Scientist: The target is the CRISPR-associated endoribonuclease Cas2 from Thermoprotei: MRLVVVYDISDNGDRQRLASRLLGLGLTRVQRSAFVGRGGYGHAKDVYRFIQRYVRGEGDSVIIFVVPDESFERALVAGRPMAPLAGVARVVV

The starting antibody Fv is: VH: QVQLQESGPGLVKPSQTLSLTCSFSGFSITTSLSEDGWIRQPSGKGLEWLAHILWDGEPFYNPSLKSRLTISKDTSKNQVSLKITSVTAADTAVYFCARHVFYDPEGYSWGQGTLVTVSS VL: DIQMTQSTSSLSASVGDRVTITCRASQSIRDNLNWYQQKPGKAVKLLIYWSSSLASGVPSRFSGSGSGTDYTLTISSLQQEDFATYFCQQDVTDPFTFGQGTKLEIK

Co-folded model of the target and the binder:
């Protein structure tokens, strides 16, 4: 299983702190507002519990997809992401 | 298995500072992706969350008590501490420390609690 | 602050009974609801996290359900060791507030 975290956070401070938290949780930044990681539904729940602190504005949102490995590996990529999708490390226990 | 042990003064006089320490065994707090914190329970009453400290040292406090609370950790001693200033009788409670280790189904644990009485 | 209400403070039941304990949040907590078991002189034990996820080592007779503001803990067949006080807690936003507790007693 893989995690895909995407967000739209209006406040610059909250957005930067959210990104820092996702890095600290072992996720890899692939786009400015998109992070990916290895792990199952239990890992996604832990991420979800923390990210809600940063969903404060009326237009703010965070979405977490939990996808099978084969669906993630078949992702279509155009352009150059900030990190390769294939190189995503497993979240540390 | 992680073991948590609270240590406190037992009795504190009003207006003084209450200091509590949580000691961890079985795991080092320097190597854990965790949040560690304090909850209290006045006699015959419910639980009140006081504070947590994250793995990177960022503290979070109950807003109603924030001006009196300081949470810290000492990684060399494997300890998390809480200070409560200007105590009153309302601060009399059993104090628990608790840990949540991220991505660990067994990563939730509480200490057995330590009673603190605020009395002249 | 999000207020957590457990409308029943005490509940009497017999071994083998199905028991349901309820918890209501003052606003939607989006399933960020934990259930804890407390026995005198023992460490508090997490039973359920994220509304319905069973914590490791917790017997399958425990289950959680609900959404939005209304949540329940169910014990499908009560055992002797289940007589305790049960607390709900929201962990969506600071302060992470608890319900008042429901004491489950032997009838």
């Amino acid at each position: 299983m893989r995690l895909v975290v995407v967000y739209d956070i209006s406040d610059n401070g909250d957005r930067q702190r959210l990104a820092s938290r996702l890095l600290g949780l072992g996720l890899t930044r692939v786009q400015r507002s998109a992070f990916v990681g290895r792990g199952g539904y239990g890992h996604a729940k832990d991420v979800y519990r923390f990210i809600q602190r940063y969903v404060r504005g009326e237009g703010d949102s965070v979405i977490i997809f939990v996808v099978p490995d084969e669906s993630f590996e078949r992702a279509l990529v155009a352009g150059r992401p900030m990190a390769p999708l294939a190189g995503v490390a497993r979240v540390v226990v | 298995q992680v073991q948590l042990q609270e240590s406190g003064p037992g009795l504190v006089k009003p207006s003084q500072t209450l200091s509590l320490t949580c000691s961890f065994s079985g795991f080092s707090i320097t190597t854990s992706l965790s949040e560690d914190g304090w909850i209290r329970q006045p006699s015959g009453k419910g639980l009140e969350w006081l504070a947590h400290i994250l793995w990177d040292g960022e503290p979070f406090y109950n807003p109603s008590l924030k001006s009196r609370l300081t949470i810290s950790k000492d990684t060399s001693k494997n300890q998390v501490s809480l200070k409560i200033t200007s105590v009153t009788a309302a601060d009399t409670a059993v104090y628990f420390c608790a840990r949540h280790v991220f991505y660990d189904p067994e990563g939730y644990s509480w200490g057995q609690g330590t009673l603190v009485t605020v009395s002249s | 602050d999000i207020q957590m209400t457990q409308s029943t403070s005490s509940l009497s039941a017999s071994v083998g009974d199905r028991v349901t304990i309820t918890c209501r949040a003052s606003q939607s907590i989006r399933d960020n609801l934990n259930w804890y078991q407390q026995k005198p002189g023992k460490a508090v034990k997490l039973l359920i996290y994220w509304s319905s996820s069973l914590a490791s080592g917790v017997p399958s007779r425990f289950s959680g359900s609900g959404s939005g503001t209304d949540y329940t803990l169910t014990i499908s067949s009560l055992q002797q060791e289940d007589f305790a006080t049960y607390f709900c807690q929201q962990d969506v936003t600071d302060p992470f507030t608890f319900g008042q507790g429901t004491k489950l007693e032997i009838k």

Colleague: Every structure and outcome here is a computational prediction, unconfirmed by experiment.

Scientist: Numbering each chain sequentially, round one is heavy Y103F, in CDR-H3. What happens?

Colleague: Tyr103 has no reliable contacts, since the starting antibody cannot be placed with confidence. With the replacement, predicted affinity increases, and this becomes the parent sequence. Phe103 lies against target Leu25, His43, Asp46, Val47 and Val92, with a backbone hydrogen bond to Asp46. This partly hydrophobic patch probably suits a ring without a hydroxyl to bury.

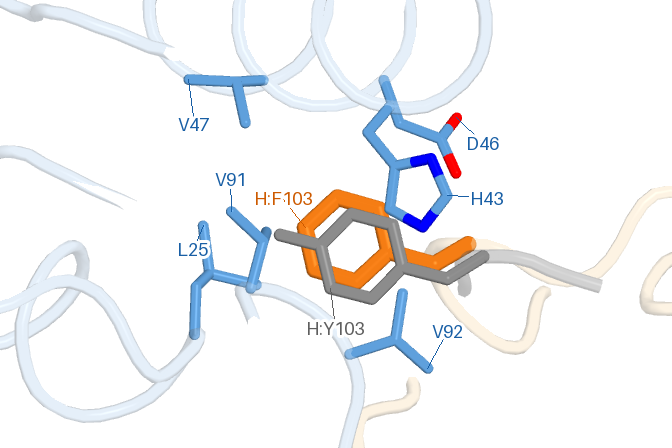
Heavy Y103F near target Leu25, His43, Asp46 and Val47, with the old side chain gray, the new orange and target residues blue. These views use one predicted model apiece and draw its polar contacts as dashes; the discussion ignores those that don't recur across predictions.

Scientist: What about heavy E35D/W55L?

Colleague: Glu35 in CDR-H1 forms salt bridges with target Arg49 and Arg53, while Trp55 in CDR-H2 covers target Arg21, Gly24, Leu25 and Phe50. The pair is predicted to diminish binding sharply, leaving no dependable pose. Shorter side chains may fail to reach these partners, though neither replacement can be blamed alone.

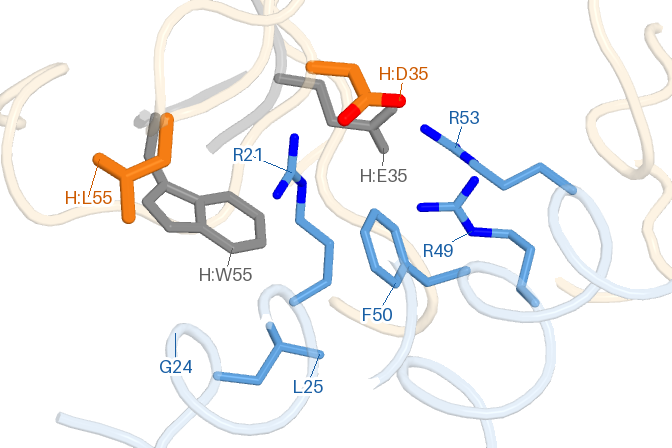
Heavy E35D/W55L with target Arg21, Leu25, Arg49, Phe50 and Arg53.

Scientist: And light D91S, in CDR-L3?

Colleague: Asp91 rests against target Arg49 and pairs with its charge. Predicted affinity holds about level, so the parent sequence stays. Ser91 keeps the contact without the salt bridge, suggesting that this charge pair is dispensable.

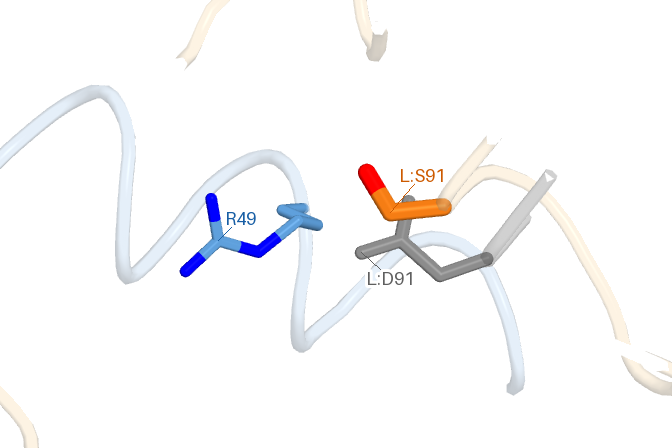
Light D91S beside target Arg49.

Scientist: What does heavy F102E do?

Colleague: Phe102 in CDR-H3 sits against target Leu25 and Phe50. The modelled interaction gets much weaker, and the antibody's placement becomes uncertain. Burying a carboxylate against those hydrophobic residues is probably costly.

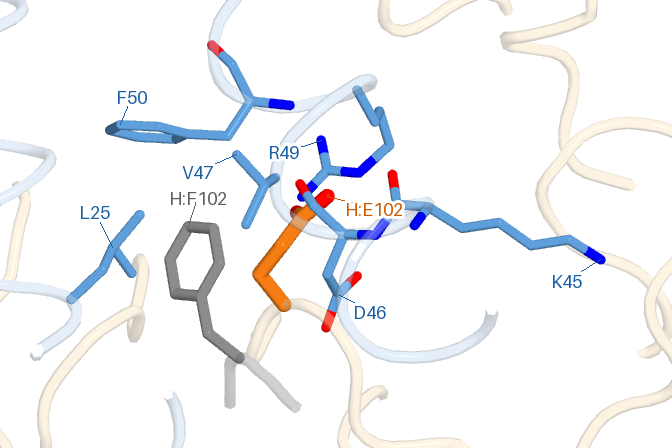
Heavy F102E near target Leu25, Asp46 and Phe50.

Scientist: How does heavy H100E/F103V fare?

Colleague: In CDR-H3, His100 hydrogen-bonds to target Arg49, and Phe103 fills the patch around target Leu25 and Val47. This variant is predicted to bind far more weakly, with no trustworthy pose. Valine may be too small for the patch, but its effect cannot be separated from the glutamate's.

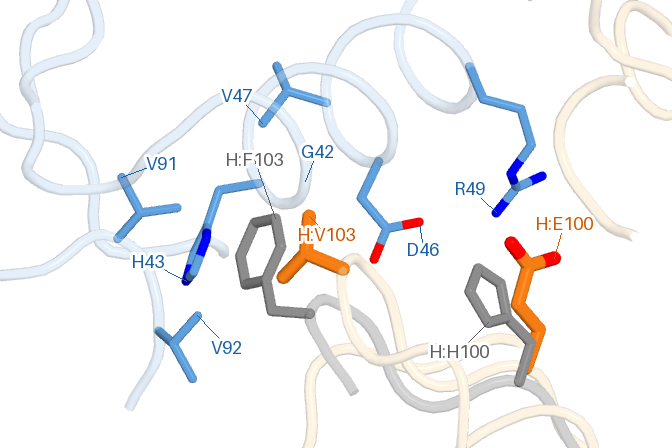
Heavy H100E/F103V with target His43, Asp46, Val47 and Arg49.

Scientist: What comes of light N32M, in CDR-L1?

Colleague: Asn32 only grazes target Tyr48 and Arg49. Predicted binding is essentially unchanged, and the replacement is not kept. Met32 contacts target Lys45 and Tyr48, while light Trp50 reaches target Gly42 and light Phe96 meets target Arg49. The extra contacts bring no evident benefit.

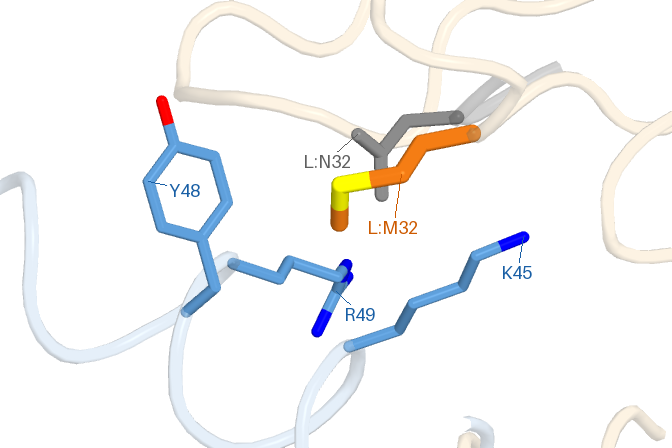
Light N32M beside target Lys45, Tyr48 and Arg49.

Scientist: And light W50E, in CDR-L2?

Colleague: Trp50 leans on target Lys45. The modelled interaction is about as strong as before, so tryptophan stays. Glu50 hardly reaches that lysine, but light Asp91 switches its salt bridge from target Arg49 to Lys45, and light Asp94 pairs with target Arg53. These shifts may offset the lost ring.

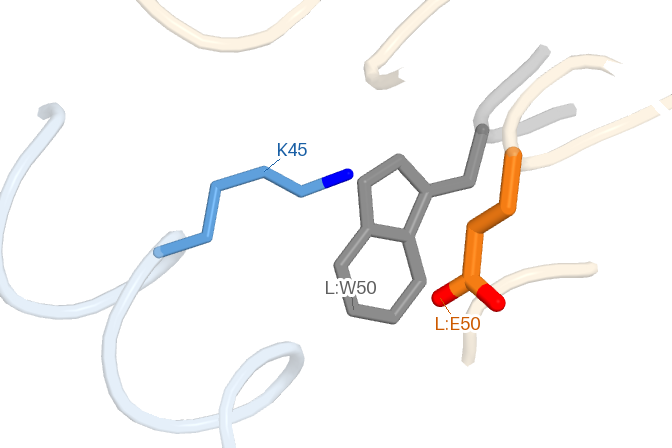
Light W50E beside target Lys45.

Scientist: What happens with heavy F102N?

Colleague: This removes the ring lying on target Leu25 and Phe50. Predicted affinity decreases steeply, and no reliable complex emerges. Asparagine is neutral, so lost hydrophobic contact could explain both this result and the glutamate one.

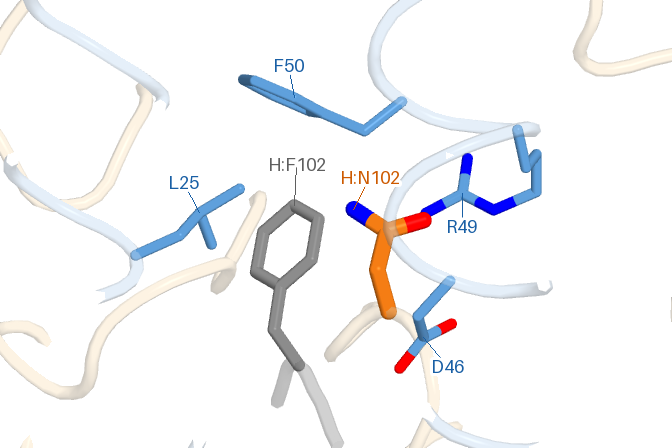
Heavy F102N with target Leu25, Asp46, Arg49 and Phe50.

Scientist: Round nine is heavy F103E. What is the effect?

Colleague: Phe103 touches target Leu25, His43, Asp46, Val47 and Val92. Glutamate is predicted to diminish binding greatly, leaving the pose unresolved. It would put a charge among nonpolar side chains and might also repel target Asp46.

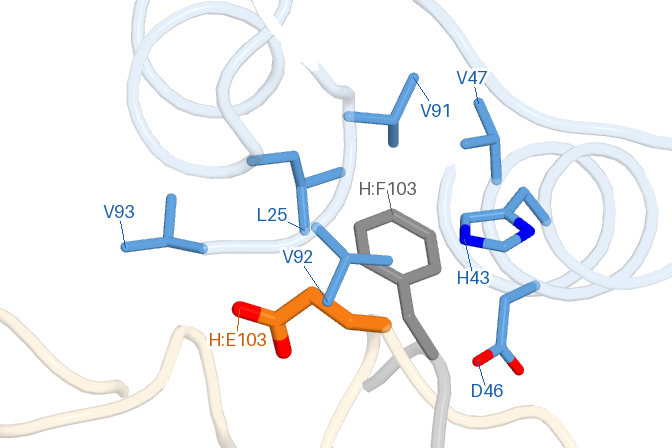
Heavy F103E near target Leu25, His43, Asp46 and Val47.

Scientist: And heavy H100W/F103Q?

Colleague: His100 supplies a hydrogen bond to target Arg49, and Phe103 occupies the patch just described. The modelled interaction gets far weaker, without a credible placement. Tryptophan may crowd the interface and glutamine may be too polar, but this round cannot distinguish them.

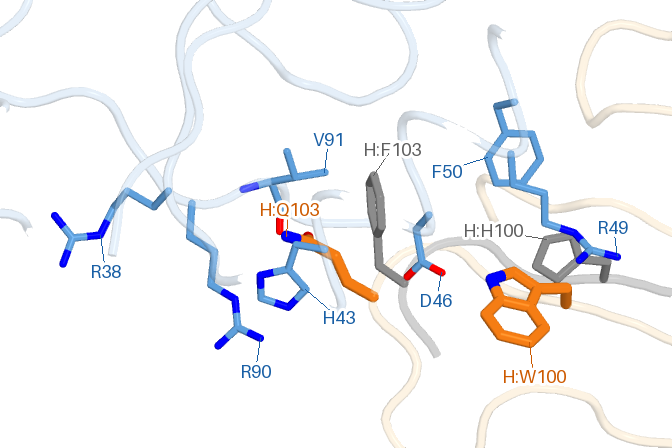
Heavy H100W/F103Q with target His43, Asp46, Arg49 and Phe50.

Scientist: What about heavy F102P together with light F96L?

Colleague: Heavy Phe102 contacts target Leu25 and Phe50, while light Phe96 in CDR-L3 just brushes target Arg53. The pair is predicted to boost binding, and both enter the parent sequence. Pro102 keeps the two hydrophobic partners, and Leu96 settles against target Arg49. Heavy Glu35 and His100 gain contact with target Phe50, although His100 loses its hydrogen bond to Arg49. Proline may stiffen the loop while remaining nonpolar, but the credit belongs to the pair.

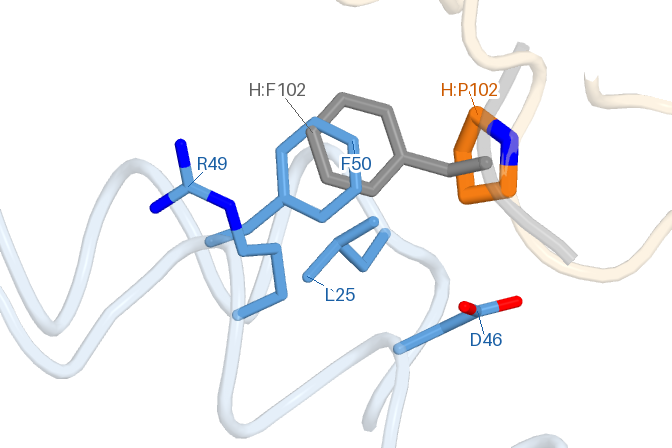
Heavy F102P near target Leu25, Asp46, Arg49 and Phe50.

Scientist: How does heavy L33N with light V92Y compare?

Colleague: Heavy Leu33 in CDR-H1 skims target Gly24, and light Val92 in CDR-L3 makes a backbone hydrogen bond to target Tyr48. Predicted affinity decreases greatly, and the pose becomes unreliable. These contacts do not readily explain it, since a backbone bond needs no particular side chain.

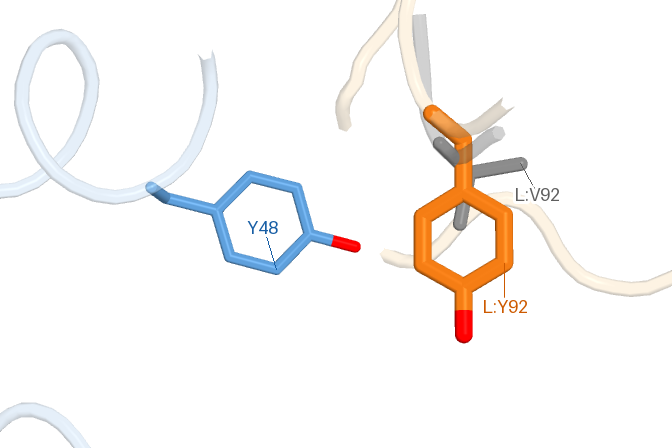
Light V92Y beside target Tyr48.

Scientist: What does heavy L54Y do, in CDR-H2?

Colleague: Leu54 lies against target Arg21 and Phe50. The variant is predicted to bind more tightly and becomes the parent sequence. Heavy Tyr54 retains both contacts and adds hydrogen bonds to target Arg53 and the backbone of target Arg49. Light Asp94 also gains packing against Arg53 while losing a hydrogen bond to target Gln52. The tyrosine probably helps because its hydroxyl finds partners while its ring preserves the packing.

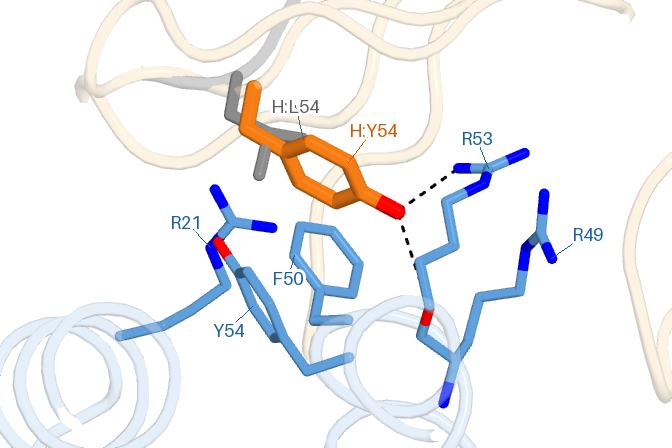
Heavy L54Y with target Arg21, Arg49, Phe50 and Arg53.

Scientist: And light L96T?

Colleague: Leu96 rests on target Arg49. With threonine, the modelled interaction gets much weaker. Thr96 makes only glancing contact with target Arg53, and heavy Tyr54 loses its bond to the Arg49 backbone. Leucine likely supports the arginine's hydrocarbon stretch, and new hydrogen bonds elsewhere do not seem to compensate.

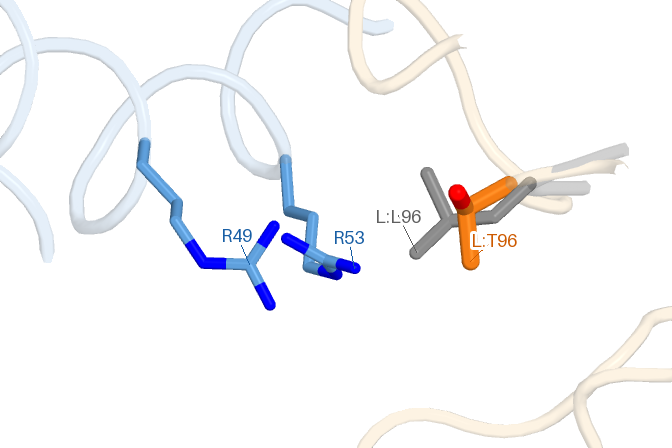
Light L96T near target Arg49 and Arg53.

Scientist: What follows from light D94P, in CDR-L3?

Colleague: Asp94 presses against target Arg53 and forms a salt bridge with it. Proline is predicted to diminish binding severely. It scarcely meets Arg53, heavy His52 loses its packing there, and heavy Tyr54 loses its bond to the target Arg49 backbone. Both the missing charge and an altered loop shape could contribute.

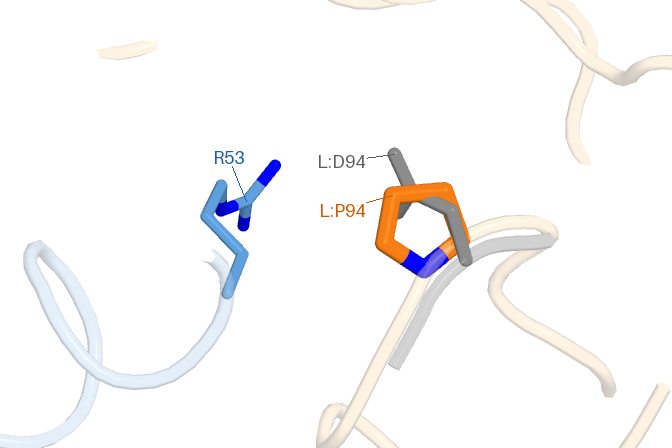
Light D94P beside target Arg53.

Scientist: And heavy P102Q?

Colleague: Pro102 touches target Leu25, Asp46 and Phe50. Predicted affinity decreases sharply, with no convincing pose. Like glutamate and asparagine, glutamine is probably too polar for this spot.

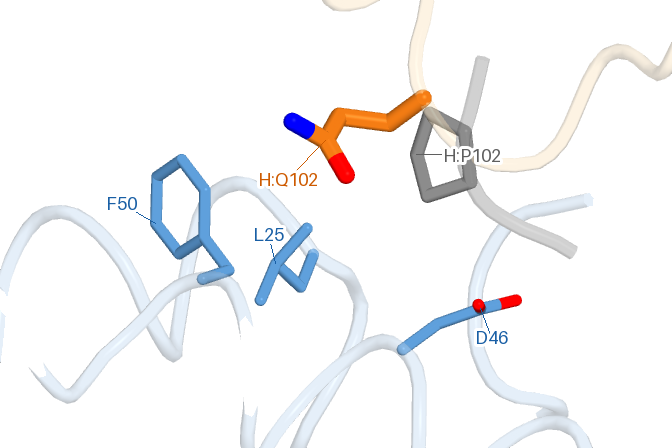
Heavy P102Q with target Leu25, Asp46 and Phe50.

Scientist: Which design is best overall?

Colleague: The one carrying heavy L54Y/F102P/Y103F and light F96L. It is predicted to bind far more tightly than the start, with moderate confidence in its interface: VH: QVQLQESGPGLVKPSQTLSLTCSFSGFSITTSLSEDGWIRQPSGKGLEWLAHIYWDGEPFYNPSLKSRLTISKDTSKNQVSLKITSVTAADTAVYFCARHVPFDPEGYSWGQGTLVTVSS VL: DIQMTQSTSSLSASVGDRVTITCRASQSIRDNLNWYQQKPGKAVKLLIYWSSSLASGVPSRFSGSGSGTDYTLTISSLQQEDFATYFCQQDVTDPLTFGQGTKLEIK

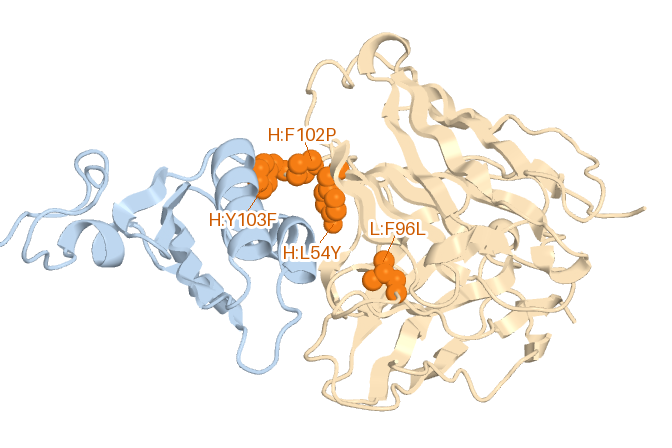
The whole final complex, with the target pale blue, the binder pale orange and side chains that differ from the start as orange spheres.

Scientist: What does this target want from a binder?

Colleague: The predictions favor nonpolar cover for the helical surface around target Leu25, Val47 and Phe50: phenylalanine at heavy 103, proline or phenylalanine at heavy 102, and heavy Trp55 alongside. Tyrosine suits heavy 54, where its hydroxyl can find partners.

Around that core, they favor keeping heavy Glu35 and light Asp94 as acids facing the target's Arg49 and Arg53 patch, with heavy His100 and light Leu96 against Arg49. Heavy Asp56 and Glu58 also pair with target Arg21, though no round tests them. Light 32, 50 and 91 each tolerate the one replacement tried.

They argue against polar or charged side chains at heavy 102 and 103, threonine at light 96 and proline at light 94.